# Antibody mutations against the acidic loop of an ABM domain

The most distinctive residue of this site is an aspartate at the tip of an acidic loop, where the antibody's heavy chain gathers around it. The target is an ABM domain-containing protein from Dermatophilaceae. The binder is an antibody Fv. Computed interface scores, not measured affinities, decide every outcome here, and the structures are computed too; whether any design really binds is unknown.

Target sequence: MTSFYAEFTAAAGREDDCARLVADYTQATRAEEGCVVFEPYVERDRPRRYFIYEVYEDDQAFADHVASPHGVQFNEQLGDVIEEDASRLKFLDRPPLND

Starting binder, heavy then light chain: VH: EVQLVESGGGLVQPGGSLRLSCAASGFPSDGYKLHWVRQAPGKGLEWVAYIKPSLGTTSYADSVKGRFTISADTSKNTAYLQMNSLRAEDTAVYYCARNSLDLLLLRSYWGQGTLVTVSS VL: DIQMTQSPSSLSASVGDRVTITCRASQSVDDEFAWYQQKPGKAPKLLIYSADTLDSGVPSRFSGSRSGTDFTLTISSLQPEDFATYYCQQHYDVPLTFGQGTKVEIK

Computed backbone of the complex, before any changes:
């Protein structure tokens, strides 16, 4: 399992553009055979701040996602409408549980 | 291939003005910030300013705020640093720099630098 | 402003030595942290981004690590081409700030 979250901030005045990109990307990504979880959120008190939790079956499924036509398009278009250069990814490991 | 080339440096008297250019080629979008970073002779690196061309947003270091203006002409793939009210402490090599991502691999690009000397 | 305190300011070492350079951020910068190498007369060159990820083409003798706000660059076996000045840099918040640099010289 390859797990991470993505964060970015829609630029002021570009909120609707960002929301449309994320909605289309969500639909395309959830259709991928190797996508296990794709769940976008916005922060309750700062709704321009996105948090997307993502899980792919393995590193190859993630690489296929990144290189997909919808993945390439999203990353190119997102950069134009967010405050950051690009989305920031934080990769995750499952913590020890029931110890 | 991505390249950044600075130009416009030279010798100028205190109180004078110069305009630096950073010609960029091969970048996939205008969403990446373009930065100016300077280095005084024998000293460390100092960030000066950035512009995000897709949004037109800018930011400046306090040491240059009010005197320097960064801009971009996206049709020419060029950024500019207009430097007014120049002081001796502005003497430095000025670099432009930009990151980009290619399939999540970070690429960091720097120009060769252009020397600005502020002296009487 | 986020201060980047880099140490040592200079060091002398021999080819084959293990070299360690440290950088402390005055507050959390998450992993928005990089190491640069600069040789005389040249632009800075990215070595490590996201605190611990080597840039493409950077030799595996370079490594980066993070513990909270403390960051470390390690060169496991110093080579002749590694004599340079090294800078840490945060890009978490504006103004972007660099450490003061560490000059690595031949002993």
């Amino acid at each position: 399992m390859t797990s991470f979250y993505a964060e970015f901030t829609a630029a002021a005045g570009r909120e609707d553009d960002c929301a449309r990109l994320v909605a289309d990307y969500t639909q395309a990504t959830r259709a991928e055979e190797g996508c296990v979880v794709f769940e976008p959120y916005v922060e309750r008190d700062r709704p321009r701040r996105y948090f997307i939790y993502e899980v792919y079956e393995d590193d190859q499924a993630f690489a296929d996602h990144v290189a997909s036509p919808h993945g390439v398009q999203f990353n190119e278009q997102l950069g134009d409408v967010i405050e950051e250069d690009a989305s920031r990814l934080k990769f995750l490991d499952r913590p020890p549980l029931n110890d | 291939e991505v390249q950044l080339v600075e130009s416009g440096g030279g010798l100028v008297q205190p109180g004078g003005s110069l305009r630096l250019s950073c010609a960029a080629s091969g970048f996939p979008s205008d969403g990446y910030k373009l930065h100016w970073v300077r280095q005084a002779p024998g000293k460390g690196l100092e960030w000066v300013a950035y512009i995000k061309p897709s949004l037109g947003t800018t930011s400046y270091a306090d040491s240059v705020k009010g005197r320097f203006t960064i801009s971009a002409d996206t049709s020419k793939n060029t950024a500019y640093l207009q430097m007014n009210s120049l002081r001796a402490e502005d003497t430095a090599v000025y670099y432009c720099a930009r990151n980009s991502l290619d399939l999540l691999l970070l690429r960091s690009y720097w120009g060769q630098g252009t020397l600005v000397t502020v002296s009487s | 402003d986020i201060q980047m305190t880099q140490s040592p300011s200079s060091l002398s070492a021999s080819v084959g030595d293990r070299v360690t350079i440290t950088c402390r951020a005055s507050q959390s910068v998450d992993d928005e942290f990089a190491w640069y190498q600069q040789k005389p007369g040249k632009a800075p060159k990215l070595l490590i981004y996201s605190a611990d990820t080597l840039d493409s083409g950077v030799p595996s003798r370079f490594s980066g690590s993070r513990s909270g706000t403390d960051f470390t660059l390690t060169i496991s076996s110093l080579q002749p081409e590694d004599f340079a000045t090294y800078y840490c840099q945060q890009h978490y918040d504006v103004p972007l700030t660099f450490g003061q640099g560490t000059k690595v010289e031949i002993k």

Numbering runs sequentially along each chain; H: and L: mark binder residues. The aspartate is target D85. In the starting model, H:Y32 packs on it, and H:K33 both packs on it and reaches it with a backbone H-bond. H:K52 and H:S54 hold the neighboring backbone from CDR-H2, and H:L55 packs on target A11. CDR-H3 leucines cover target F62, V66, A86 and L89, while L:D30 and L:E32 pair with target K90 and R88. This design is the first incumbent.

## H:Y32->L/H:L104->Y/L:D30->E

In the incumbent, H:Y32 packs on target D85, H:L104 sits in CDR-H3 against F62, V66 and L89, and L:D30 in CDR-L1 forms a salt bridge with K90. Introducing these three mutations into the binder is predicted to decrease its affinity for the target by a large margin, so the incumbent stays. H:Y104 actually gains contacts, packing on F4, F62, H65, V66 and L89 and H-bonding to Y25 and H65. But the pose shifts, H:L32 loses D85, H:K33 loses its D85 contacts, and L:E30 only grazes R88. The larger tyrosine may force that shift, though the mutations are not separated.

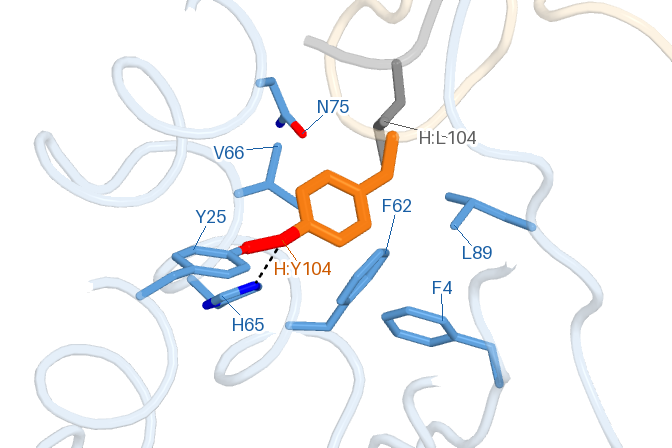
H:L104->Y beside target F4, Y25, F62, H65, V66, N75 and L89, with the old side chain gray, the new one orange and the target blue. Throughout, dashed lines are the polar contacts of just the one model drawn; the text goes by what most predictions agree on, which may be fewer bonds.

## H:G31->A/H:Y32->F

Both mutations are in CDR-H1, where the backbone of H:G31 H-bonds to target D80 and H:Y32 packs on D85. Binding to the target after this pair is predicted to be about unchanged, and the incumbent stays. H:F32 still packs on D85, which suggests that the ring matters more than its hydroxyl there. H:A31 now packs on G79 without the D80 H-bond. H:K52 adds packing on E83, while H:S54 loses its H-bond to the D80 backbone.

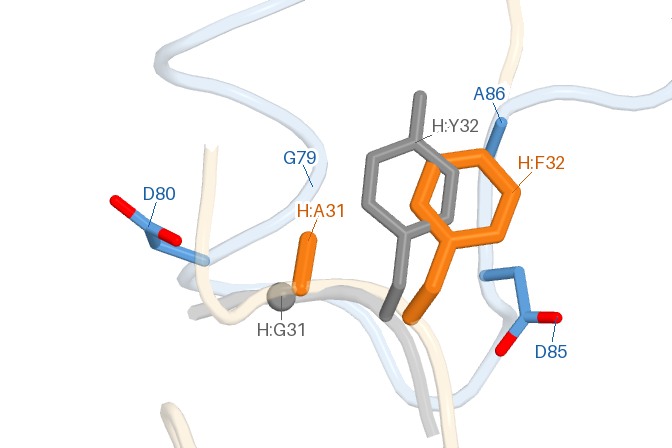
H:G31->A and H:Y32->F beside target G79, D80, D85 and A86.

## H:G31->R/H:K33->R/H:L103->P/L:E32->D

Consider this four-mutation mutant. H:G31 holds D80 through its backbone; H:K33 H-bonds to the E83 backbone through its side chain and also contacts D85; H:L103 packs on V66; L:E32 packs on and salt-bridges R88. Relative to the incumbent, the predicted affinity is far lower, and nothing is carried forward. The model gives no trustworthy placement for the new residues, so contacts cannot explain the loss. Keeping a positive charge at H:33 is evidently not enough to rescue this combination.

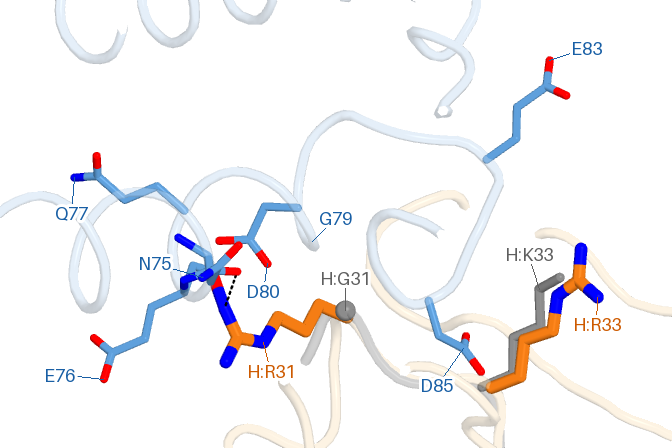
H:G31->R and H:K33->R beside target N75, E76, Q77, G79, D80, E83 and D85.

## H:Y32->R/H:K52->L/H:S54->H/H:L55->I

Here H:Y32 packs on D85, and three CDR-H2 residues change with it. The side chain of H:K52 H-bonds to the backbone of G79, I82 and E84; H:S54 packs on D80 and H-bonds to its backbone; H:L55 packs on A11. Introducing all four mutations is predicted to decrease affinity greatly, leaving the incumbent in place. Again the interface is not modelled reliably. Leucine cannot replace the lysine's H-bonds, a plausible part of the loss, but no single mutation can be blamed.

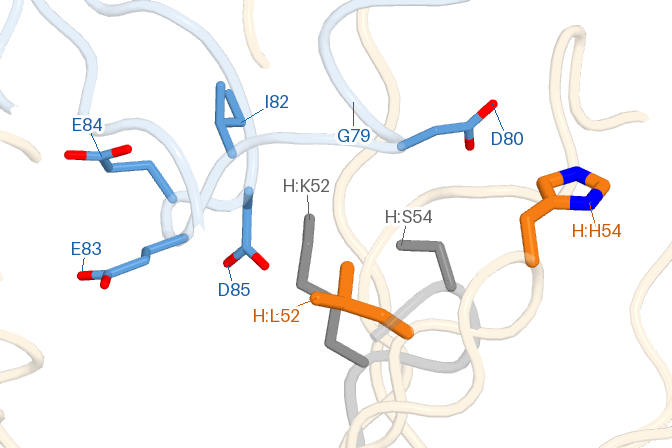
H:S54->H and H:K52->L beside target G79, D80, I82, E83, E84 and D85.

## H:L101->R/H:S108->P

Both mutations lie in CDR-H3: H:L101 packs on A86, while H:S108 has no steady target contact. Binding to the target after this pair is predicted to improve, and the mutant becomes the incumbent. H:R101 packs on N75, H:N99 gains an H-bond to D85, and H:P108 still touches nothing. Arginine's longer side chain may help it reach N75, but the proline's share is unknown.

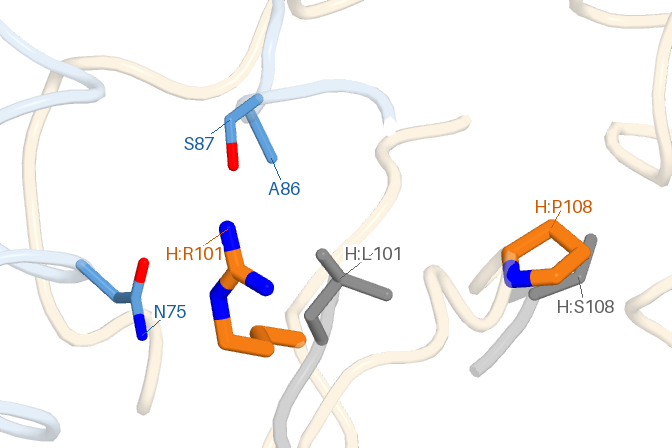
H:L101->R and H:S108->P beside target N75, A86 and S87.

## H:S54->G/H:L104->F/H:L106->F

Consider this trio. In the incumbent, H:S54 packs on D80 and H-bonds to its backbone, H:L104 covers F62, V66 and L89, and H:L106 packs on D85. Relative to the incumbent, the predicted affinity is about the same, so the mutant is not adopted. H:G54 and H:F106 lose steady contact, and H:F104 moves to S87 and L89. The H:N99 H-bond to D85 and L:Y92 packing on R88 also go. New packing by H:L55 on D80 and H:L103 on N75, plus an L:E32 salt bridge with K90, may offset those losses.

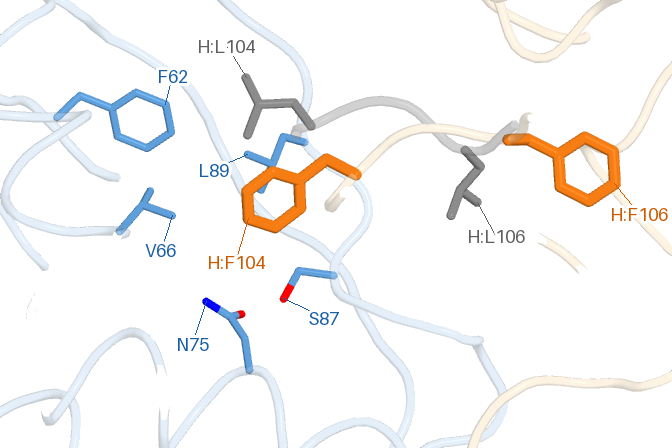
H:L104->F and H:L106->F beside target F62, V66, N75, S87 and L89, with the old binder laid onto the new pose.

## H:D30->G/H:L103->G/L:F33->V/L:H91->S

These positions contribute little directly: H:D30 grazes D80, H:L103 grazes V66, and neither L:F33 nor L:H91 has a steady contact. Introducing the four mutations is predicted to increase affinity, and the mutant becomes the incumbent. H:K52 gains a salt bridge with D85 and H:L106 adds packing on A86, despite the loss of the H:G31 backbone H-bond to D80 and the H:K52 H-bond to the I82 backbone. Only L:S91 among the new residues grazes the target, at R88. Removing a negative charge near D80 may ease repulsion, though the benefit is not isolated.

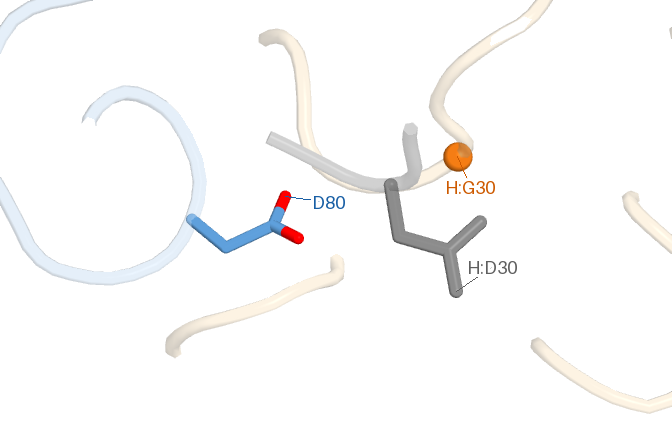
H:D30->G beside target D80.

## H:G31->T/H:Y32->V/H:R101->N

H:G31 now only grazes D80, H:Y32 packs on G79 and D85, and H:R101 packs on N75. Binding to the target after these mutations is predicted to be much weaker, so the incumbent stays. H:V32 keeps D85 but not G79, H:N101 merely grazes N75 and A86, and H:T31 grazes E76, G79 and D80. H:K33 packing and the H:K52 salt bridge at D85 disappear. The smaller side chains at 32 and 101 probably cover less of the target.

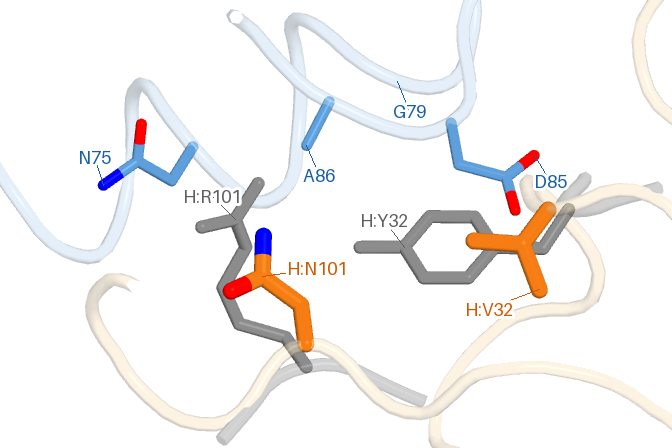
H:Y32->V and H:R101->N beside target N75, G79, D85 and A86.

## H:S29->Y/H:L106->V

Consider this pair. H:S29 in CDR-H1 H-bonds to D80, and H:L106 in CDR-H3 packs on D85 and A86. Relative to the incumbent, the predicted affinity is lower, and the mutant is set aside. H:Y29 packs on E76 instead of holding D80, H:V106 only grazes A86, and H:K33 no longer packs on D85. Valine's shorter side chain may explain the thinner contact at 106.

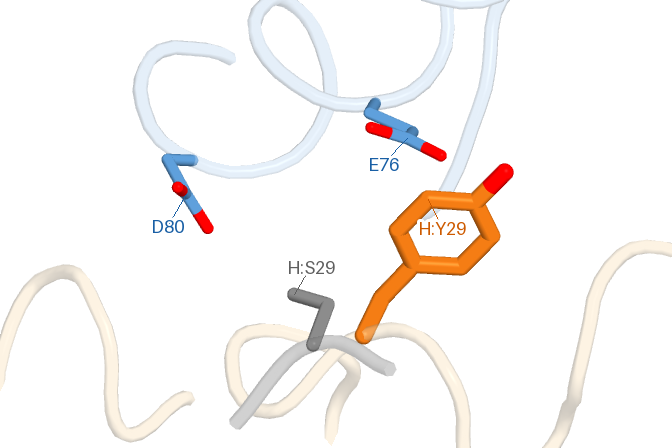
H:S29->Y beside target E76 and D80.

## H:L55->M/H:R101->E

H:L55 packs on A11 and H:R101 on N75. Introducing both mutations is predicted to decrease affinity greatly; the incumbent stays. H:M55 packs on A11 and D80, but H:E101 has no steady contact. The pose shifts, costing H:K33 packing and the H:K52 salt bridge at D85, plus the H:S54 H-bond to the D80 backbone. A negative glutamate is probably unwelcome near this acidic surface.

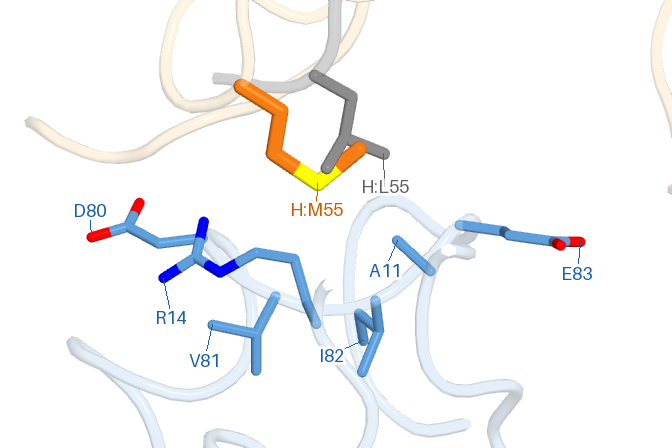
H:L55->M beside target A11, R14, D80, V81, I82 and E83.

## H:Y32->R/H:N99->A/H:R101->L

H:Y32 packs on G79 and D85, H:N99 H-bonds to D85, and H:R101 packs on N75. Binding to the target after these mutations is predicted to improve, and the mutant becomes the incumbent, with leucine restored at 101. H:R32 salt-bridges E76, packs on D85 and H-bonds to the backbone of both. H:L101 still packs on N75, and H:A99 grazes D85. H:P28 and H:S29 gain E76 contacts, and H:G31 regains its backbone H-bond to D80, while the H:K52 salt bridge is lost. Arginine's positive charge suits this acidic patch, a likely contributor.

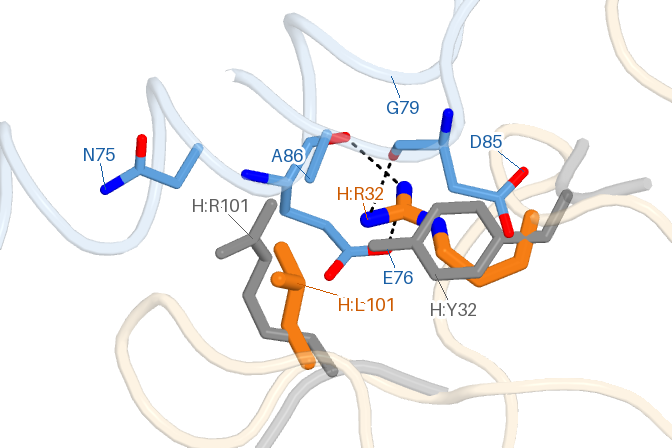
H:Y32->R and H:R101->L beside target N75, E76, G79, D85 and A86.

## H:L55->I/H:A99->L

Consider this pair, in which H:L55 packs on A11 and H:A99 grazes D85. Relative to the incumbent, the predicted affinity is lower, and neither mutation is kept. H:I55 still packs on A11, but H:L99 has no steady contact. H:P28 packing on E76 and the H:R32 H-bond to the E76 backbone are lost. The bulkier leucine at 99 may disturb its surroundings, but the contacts do not settle it.

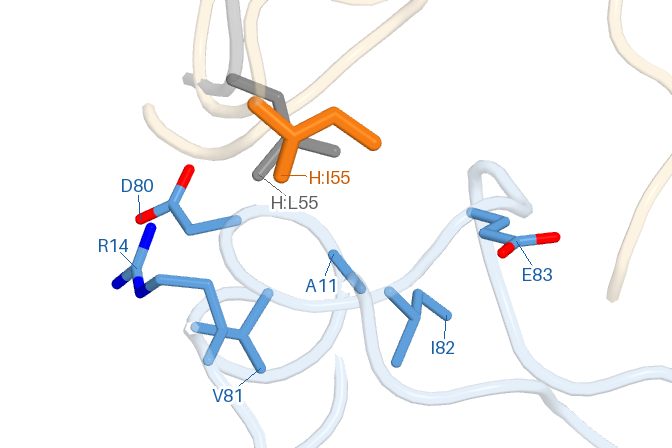
H:L55->I beside target A11, R14, D80, V81, I82 and E83.

## H:P28->N/H:S29->K/H:G31->V

All three mutations are in CDR-H1. H:P28 packs on E76, H:S29 packs on E76 and H-bonds to E76 and D80, and the backbone of H:G31 H-bonds to D80. Introducing them is predicted to decrease affinity, so the incumbent stays. H:K29 has no steady contact, H:N28 grazes E76, and H:V31 grazes G79 and D80. H:R32 loses its E76 contacts, and H:K33 its H-bond to the E83 backbone. The bulkier residues at 29 and 31 may disrupt this closely packed loop.

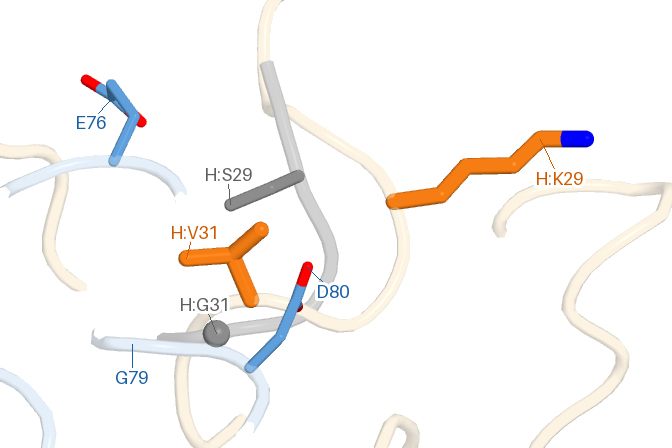
H:G31->V and H:S29->K beside target E76, G79 and D80.

## H:G30->S/H:R32->Y/H:A99->P/H:G103->L

H:R32 holds E76 and D85, while H:G30, H:A99 and H:G103 only graze D80, D85 and V66 respectively. Binding to the target after these mutations is predicted to be weaker, and the incumbent stays. H:Y32 keeps packing on D85 but cannot replace arginine's charge at E76, a likely part of the loss. H:P99 still grazes D85; H:S30 and H:L103 lack steady contacts. H:K52 regains its D85 salt bridge, but H:S29 loses its H-bond to E76.

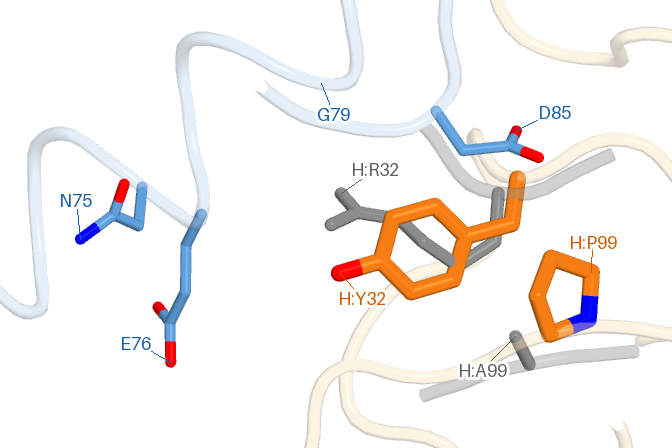
H:R32->Y and H:A99->P beside target N75, E76, G79 and D85.

## H:S29->L/H:L55->F

Consider this pair. H:S29 packs on E76 and H-bonds to E76 and D80; H:L55 packs on A11. Relative to the incumbent, the predicted affinity is far lower, and the mutant is rejected. H:F55 packs more widely, on A11, R14, D80 and V81, but H:L29 loses steady contact. H:P28 packing on E76 and the H:K52 H-bond to the G79 backbone disappear, while H:R32 trades its H-bond to the E76 backbone for one to N75's. Leucine's side chain cannot supply the serine's H-bonds, which may outweigh the added packing.

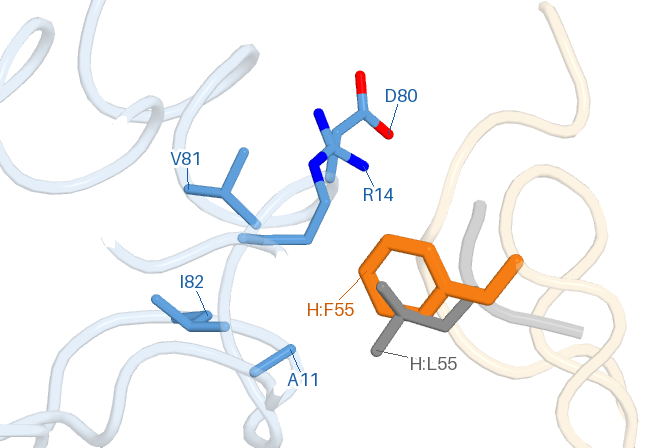
H:L55->F beside target A11, R14, D80, V81 and I82.

## The best design and what the target wants

The best design is the H:Y32->R/H:N99->A/H:R101->L mutant, built on the two earlier improvements. It is predicted to bind far better than the starting design.

Final binder, heavy then light chain: VH: EVQLVESGGGLVQPGGSLRLSCAASGFPSGGRKLHWVRQAPGKGLEWVAYIKPSLGTTSYADSVKGRFTISADTSKNTAYLQMNSLRAEDTAVYYCARASLDGLLLRPYWGQGTLVTVSS VL: DIQMTQSPSSLSASVGDRVTITCRASQSVDDEVAWYQQKPGKAPKLLIYSADTLDSGVPSRFSGSRSGTDFTLTISSLQPEDFATYYCQQSYDVPLTFGQGTKVEIK

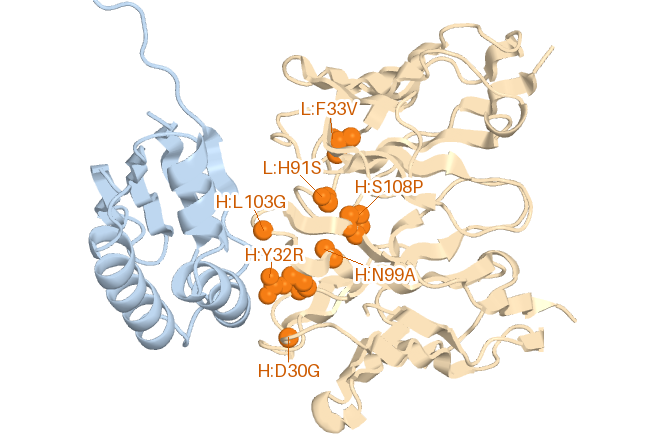
The whole final complex, with the target pale blue, the binder pale orange, and side chains that differ from the start shown as orange spheres.

The predictions favor a positively charged heavy-chain surface around target E76, D80 and D85. Arginine at H:32 has the clearest contact rationale, though it also appears in a failed combination with CDR-H2 changes, so context matters. Lysines at H:33 and H:52 are worth keeping; their replacements appear only in poorly modelled mutants.

Small residues suit much of CDR-H1. Serine at H:29 outperforms every mutant carrying tyrosine, lysine or leucine there, and glycine at H:31 is a safe choice, with alanine roughly neutral in one pair. Glycine at H:30 avoids a negative charge near D80.

Leucine at H:55 is favored: isoleucine, methionine and phenylalanine all occur in losing mutants, even where packing persists or grows. At H:101, leucine and arginine both appear in improved designs, while asparagine and glutamate appear in much weaker ones. Leucines at H:104 and H:106 provide greasy contact, though phenylalanine at both was neutral alongside H:S54->G.

On the light chain, the acids L:D30 and L:E32 pair with target K90 and R88 and are best retained. The predictions advise against adding negative charge at H:101, putting bulk into CDR-H1, or trading the CDR-H2 H-bonds for wider packing. Most of these mutations were tested together, so each lesson is a lead to isolate, not a settled rule.